# Designing an antibody Fv against a Fusobacterium MazG domain protein

How does an antibody grip a mostly helical surface where acids and amides surround a few hydrophobic side chains? Polar groups that give up water need new partners, and nearby charges must be compatible. This site on the MazG nucleotide pyrophosphohydrolase domain-containing protein from Fusobacterium poses that problem. All structures and outcomes here are a model's predictions, plausible but untested by experiment.

Target sequence: MIKYNSDIEILLNNQSSEVNKTIVIEELSELQKEICKDLRGYYRREEIKEEMADVYICLQLLKEIYNFSDEELEKMYRRKMIRNIQRIKEG

Starting design: VH: EVQLQQSGAELVKPGASVKLSCKASGYTFTNYDMHWVKQRPGRGLEWIGRIYPGIDLTKYNLKFKSKATLTVDKPSSTAYMQLSSLTSEDSAVYYCARQGGPGLRGILYWGQGTTLTVSS VL: QAVVTQESALTTSPGETVTLTCRSSTGAVRYDNYANWVQEKPRHLFTGLIGGVSNRVPGVPARFSGSLIGNKAALTITGAQTEDEAIYFCALRDDTDWVFGGGTKLTVL

Binder residues carry H: (heavy chain) or L: (light chain), and target residues have no prefix. Numbering is sequential along each chain. Each mutant is made from the working design, the best so far, and compared with it.

1. The starting design has no reliable pose, so its contacts are unknown. What comes of H:P102E in CDR-H3 with L:Y31F, L:D32Y and L:Y34H in CDR-L1? The mutant ranks lower and is dropped. Its placement is also uncertain, so no contact explains the result.

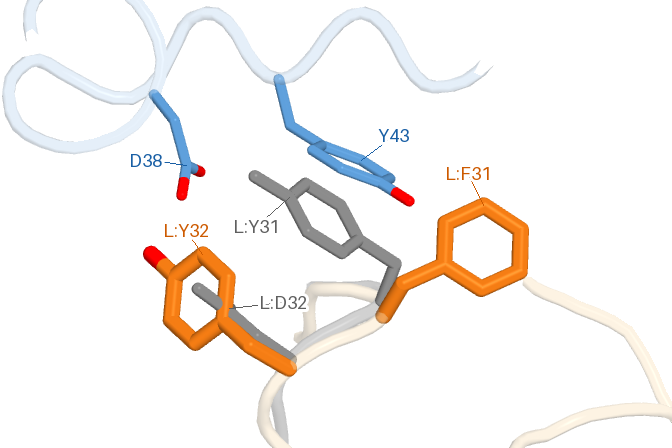
L:Y31F and L:D32Y near Asp38 and Tyr43, with the old binder laid onto the new pose; old side chains are gray, new ones orange and target residues blue. Only one of the repeated predictions is pictured each time, with dashes for its possible hydrogen bonds; only those that persist from model to model count as bonds in the text.

2. Does it help to put small amides in place of two large side chains, through H:R50N in CDR-H2 and L:Y31N? Predicted binding is weaker, again without a pose to interpret, and the starting design stays.

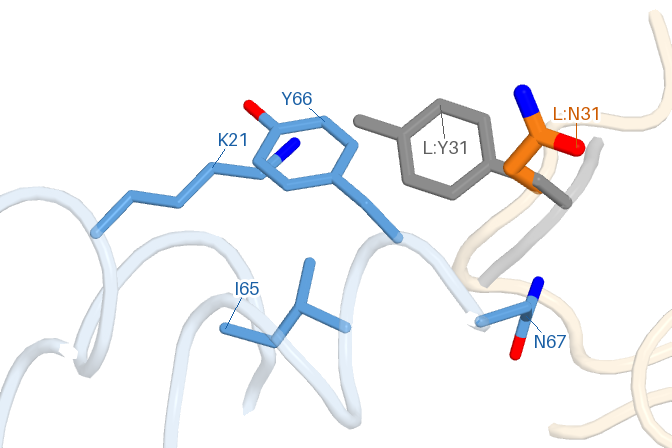
L:Y31N with Lys21, Ile65, Tyr66 and Asn67.

3. What if L:Y34G alone removes an aromatic side chain from CDR-L1? The replacement is computed to be unfavorable and is discarded. Glycine may loosen the loop, but there are no dependable contacts to judge by.

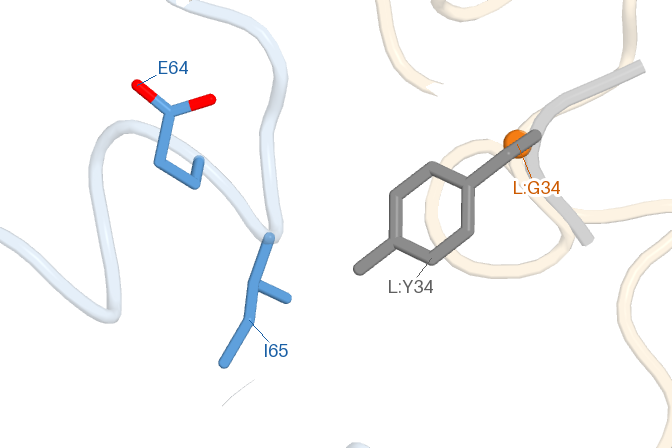
L:Y34G with Glu64 and Ile65.

4. H:N31L makes CDR-H1 more hydrophobic, while H:I55K adds a positive charge to CDR-H2. How does the pair fare? It ranks higher and becomes the working design. A defined pose emerges, with H:Leu31 grazing Ser6 and H:Lys55 lying against Ile10. Lysine may suit this acidic helix, though neither replacement is tested alone.

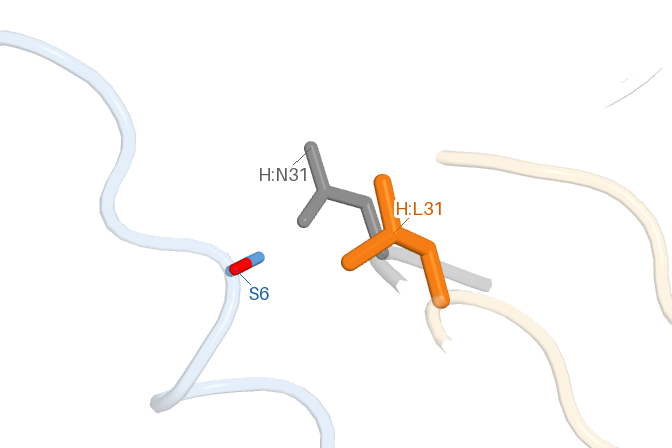
H:N31L with Ser6.

5. H:Arg50 rests against Asn13 and hydrogen-bonds to its backbone and to Asn14. What is the effect of H:R50L? Predicted binding is stronger, and leucine is kept. It preserves only the packing against Asn13. Elsewhere, H:Gln99 and H:Arg105 lose hydrogen bonds to Asn13 and L:Tyr31 loses packing against Asn67, while H:Leu31 settles against Ser6 and H:Asp33 against the like-charged Glu9. Burying a bulky, charged arginine here may cost more than its hydrogen bonds repay.

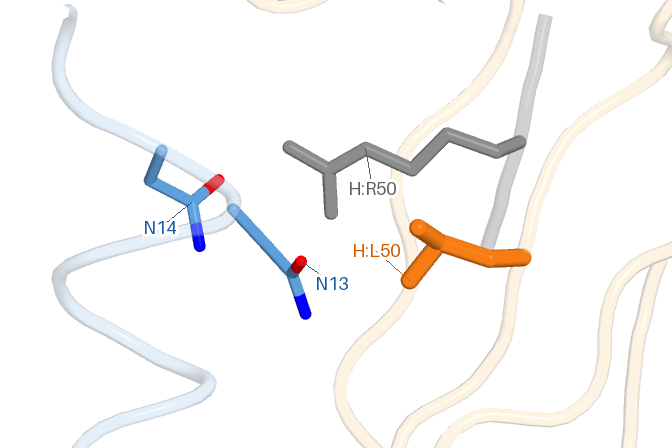
H:R50L with Asn13 and Asn14.

6. H:Leu31 contacts Ser6, H:Pro102 contacts Tyr4, L:Tyr34 lies against Ile65 and Asn67, and L:Arg93 in CDR-L3 hydrogen-bonds to the backbone of Leu12 and Gln15. What follows from H:L31S, H:P102S, L:Y34H and L:R93K? The set is predicted to be helpful, and all four carry forward. H:Ser31 only brushes Ser6, H:Ser102 hydrogen-bonds to the Asp70 backbone, and L:Lys93 retains the Leu12 bond. L:His34 stays against Ile65 and hydrogen-bonds to Asn67. H:Arg105 gains packing against Glu64 and L:Thr96 against Asn13, although H:Gly103 loses its backbone bond to Glu64. The new polar pairings may contribute, but the credit cannot be divided.

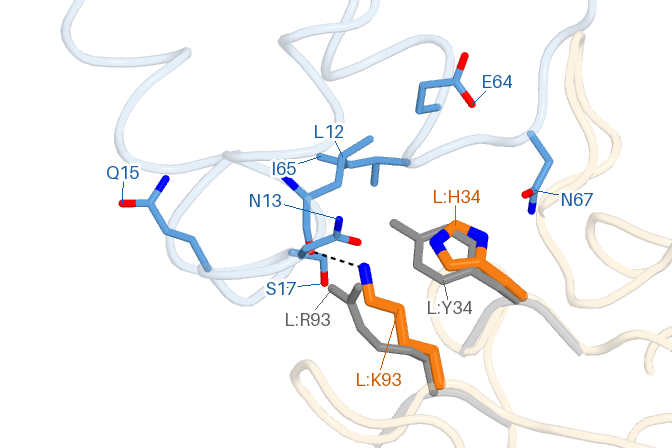
L:Y34H and L:R93K with Leu12, Gln15, Ile65 and Asn67.

7. L:Tyr31 hydrogen-bonds to Lys21, lies against Ile65 and Tyr66, and bonds to Asn67 through its backbone. H:Ser102 bonds to the Asp70 backbone, H:Lys59 skims Asn13 and Asn14, and L:Asp95 skims Ser16. How do H:K59I, H:S102A, L:Y31A and L:D95S fare? The mutant ranks lower and is set aside. H:Ile59 packs against both asparagines and L:Ser95 remains marginal. The alanines give up their predecessors' hydrogen-bonding side chains and the ring's packing, and H:Arg105 loses packing against Glu64. These losses probably outweigh the gain.

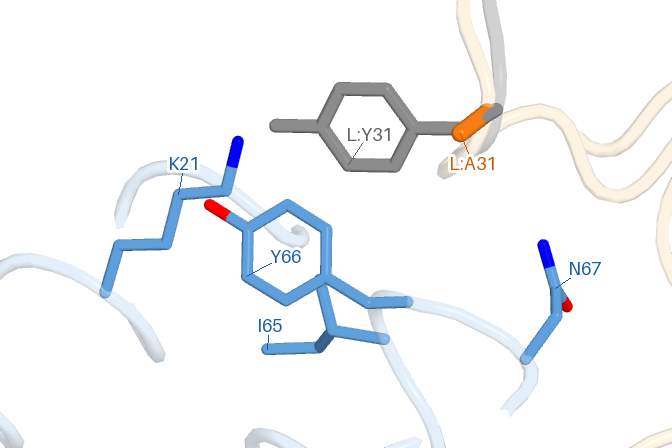
L:Y31A with Lys21, Ile65, Tyr66 and Asn67.

8. H:Tyr52 in CDR-H2 nestles among Ser6, Asp7, Glu9 and Ile10, hydrogen-bonding to the side chains and backbone of the first two. What if H:Y52W enlarges it while L:Y31L replaces the ring beside Ile65 and Tyr66? Predicted binding is far weaker, and both tyrosines stay. The mutant has no trustworthy pose. Tryptophan may fit poorly, and leucine cannot hydrogen-bond to Lys21, so either could be responsible.

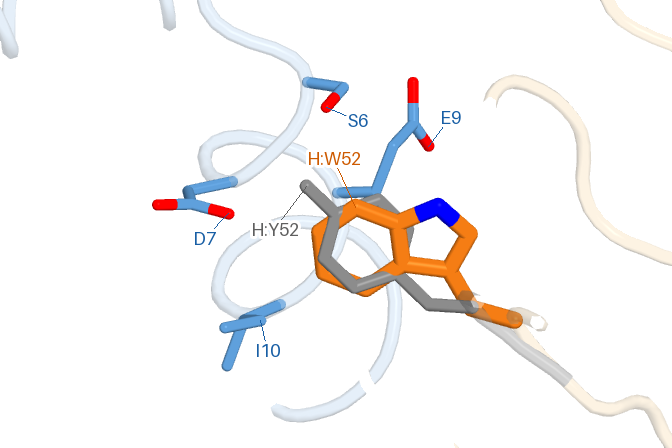
H:Y52W with Ser6, Asp7, Glu9 and Ile10.

9. H:Leu50 touches Asn13, and L:His34 engages Ile65 and Asn67. What happens when H:L50R and L:H34Y restore the original residues? This mutant ranks far lower and is rejected. Its pose becomes uncertain. The decline agrees with the preference for leucine in mutant 5, but mutant 4 holds a pose with both original residues, so the surrounding sequence probably matters too.

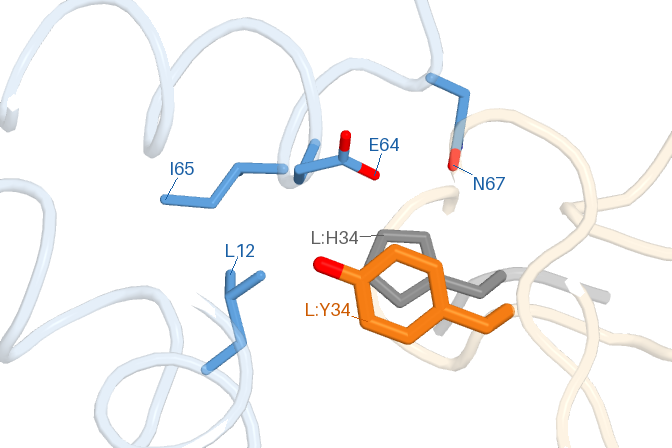
L:H34Y with Leu12, Glu64, Ile65 and Asn67.

10. H:Ser31 brushes Ser6, H:Asp33 sits against Glu9 and bonds to Asn13, H:Tyr52 bonds to Ser6 and Asp7, and L:Asp94 has no lasting contact. What do H:S31D, H:D33S, H:Y52F and L:D94L do? Together they are computed to be unfavorable, and none is kept. H:Asp31 hydrogen-bonds to Ser6 and H:Ser33 to Glu9 and Asn13, while L:Leu94 stays unengaged. H:Arg105 shifts its packing from Glu64 to Leu12, and L:Thr96 loses its packing against Asn13. H:Phe52 preserves the ring's contacts without its hydrogen bonds, making the missing hydroxyl a plausible cause.

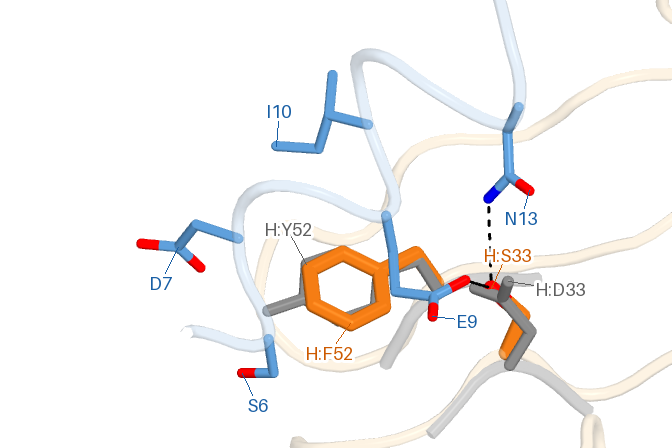
H:Y52F and H:D33S with Ser6, Asp7, Glu9, Ile10 and Asn13.

11. Several residues converge on Asn67: H:Gly103 and L:Gly52 graze it, L:Asn55 bonds to its backbone, and the L:Tyr31 backbone bonds to it. How does the site respond to H:G103D, L:Y31I, L:G52Y and L:N55T? The combination is predicted to be very harmful and is dropped. No clear pose remains. Side chains in place of the glycines might crowd this target loop, though the lost tyrosine and asparagine could matter as much.

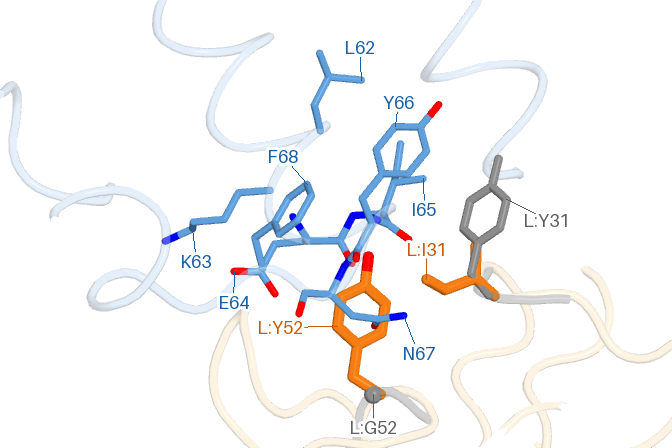
L:Y31I and L:G52Y, laid onto the working design's pose, with Leu62 through Phe68.

12. H:Arg105 forms salt bridges with Glu9 and Glu64, H:Asp33 bonds to Asn13, H:Gly103 skims Asn67 through Ser69, and L:Tyr31 bonds to Lys21. What results from H:D33T, H:G103D, H:R105S and L:Y31L? Predicted binding is much weaker, so the working design stands. The mutant cannot be placed reliably. Removing a positive charge and adding a negative one in CDR-H3 plausibly clashes with the target's acids, but no replacement is isolated.

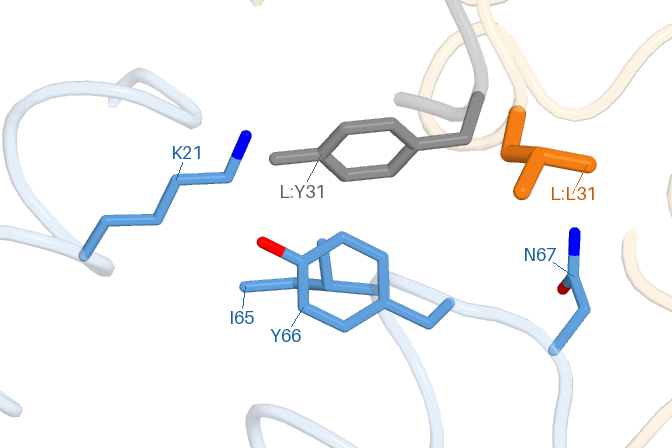
L:Y31L with Lys21, Ile65, Tyr66 and Asn67.

13. L:Asp94 in CDR-L3 has no persistent target partner. Does L:D94H matter? It is predicted to be harmless, ranking about the same, and is not adopted. Histidine finds no partner either, which probably explains the indifference.

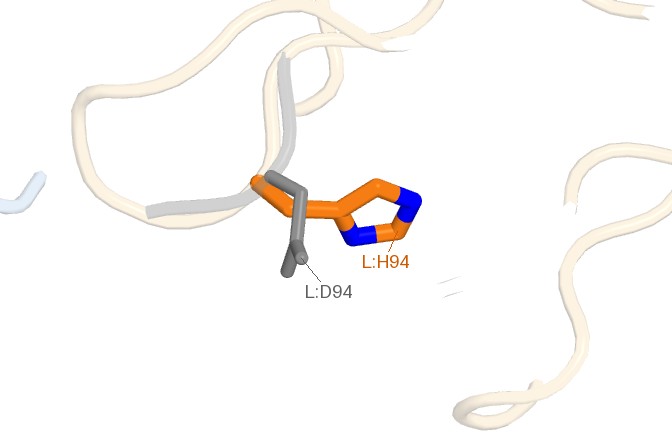
L:D94H, with no target residue close enough to draw.

14. H:Asp33 bonds to Asn13 and lies against Glu9, whereas H:Tyr32, H:Asp56 and H:Gln99 lack stable target contacts. What comes of H:Y32H, H:D33N, H:D56E and H:Q99S? The mutant ranks higher and becomes the working design. H:Asn33 hydrogen-bonds to both Glu9 and Asn13, and the other three remain unengaged. H:Ser102 gains contact with Tyr4 and hydrogen bonds to Lys63 and Glu64, while H:Lys55 loses packing against Asp7. Relief of charge repulsion is a likely contributor, although neutral residues at this position do not rescue mutants 10 and 12.

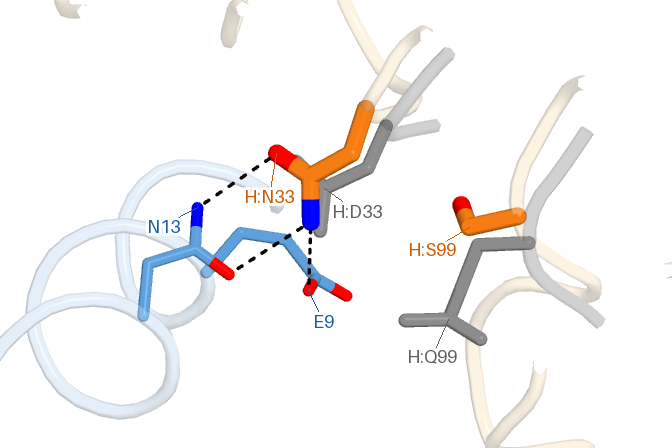
H:D33N and H:Q99S with Glu9 and Asn13.

15. H:Leu50 touches Asn13, H:Leu57 touches Ile10, H:Tyr52 bonds to Ser6 and Asp7, and L:Tyr31 engages Lys21, Ile65 and Tyr66. How do H:L50F, H:Y52F, H:L57R and L:Y31P fare? They are computed to be strongly unfavorable and are discarded. H:Phe50 still meets Asn13 and H:Arg57 bonds to Asn14, but H:Phe52 keeps only Glu9 and Ile10, and L:Pro31 only the backbone bond to Asn67. The links from H:Asn33 to Glu9, H:Lys55 to Asp7 and L:Thr96 to Asn13 also vanish. Losing both tyrosines probably undermines two patches at once.

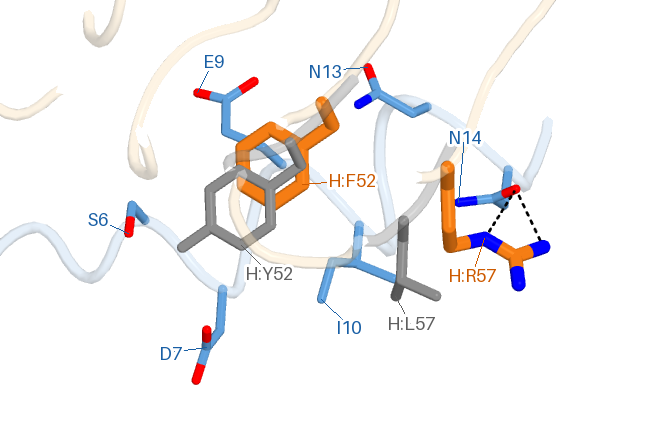
H:Y52F and H:L57R with Ser6, Asp7, Glu9, Ile10, Asn13 and Asn14.

The best design overall is mutant 14, which builds on mutants 4, 5 and 6. It ranks far higher than the start and has a confidently predicted interface.

Final design: VH: EVQLQQSGAELVKPGASVKLSCKASGYTFTSHNMHWVKQRPGRGLEWIGLIYPGKELTKYNLKFKSKATLTVDKPSSTAYMQLSSLTSEDSAVYYCARSGGSGLRGILYWGQGTTLTVSS VL: QAVVTQESALTTSPGETVTLTCRSSTGAVRYDNHANWVQEKPRHLFTGLIGGVSNRVPGVPARFSGSLIGNKAALTITGAQTEDEAIYFCALKDDTDWVFGGGTKLTVL

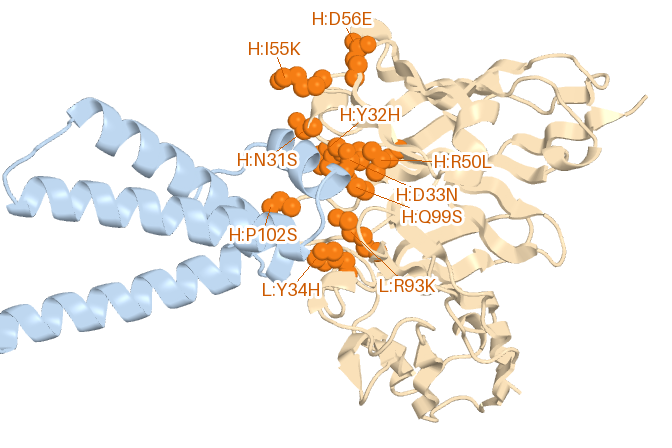
The final complex, with the target pale blue, the binder pale orange and side chains that differ from the start as orange spheres.

Along the helix from Ser6 to Asn14, the predictions favor a ring with a hydroxyl at H:Tyr52, a neutral hydrogen-bonding group at H:Asn33, and aliphatic packing from H:Leu50 and H:Leu57. Positive side chains meet the acids, H:Lys55 pairing with Asp7 and H:Arg105 with Glu9 and Glu64. L:Lys93 bonds to the Leu12 backbone, and L:Thr96 covers Asn13 through Gln15.

From Lys63 to Asn67, they favor small residues at H:Ser102 and H:Gly103, polar rings at L:Tyr31 and L:His34, and an amide at L:Asn55. L:Tyr31 and the acidic L:Asp32 also hold Lys21.

The predictions argue against arginine in place of H:Leu50, a preference tested on its own. Evidence from combined replacements also discourages removing H:Tyr52, L:Tyr31 or H:Arg105, setting an acid beside Glu9, and enlarging the glycines near Asn67.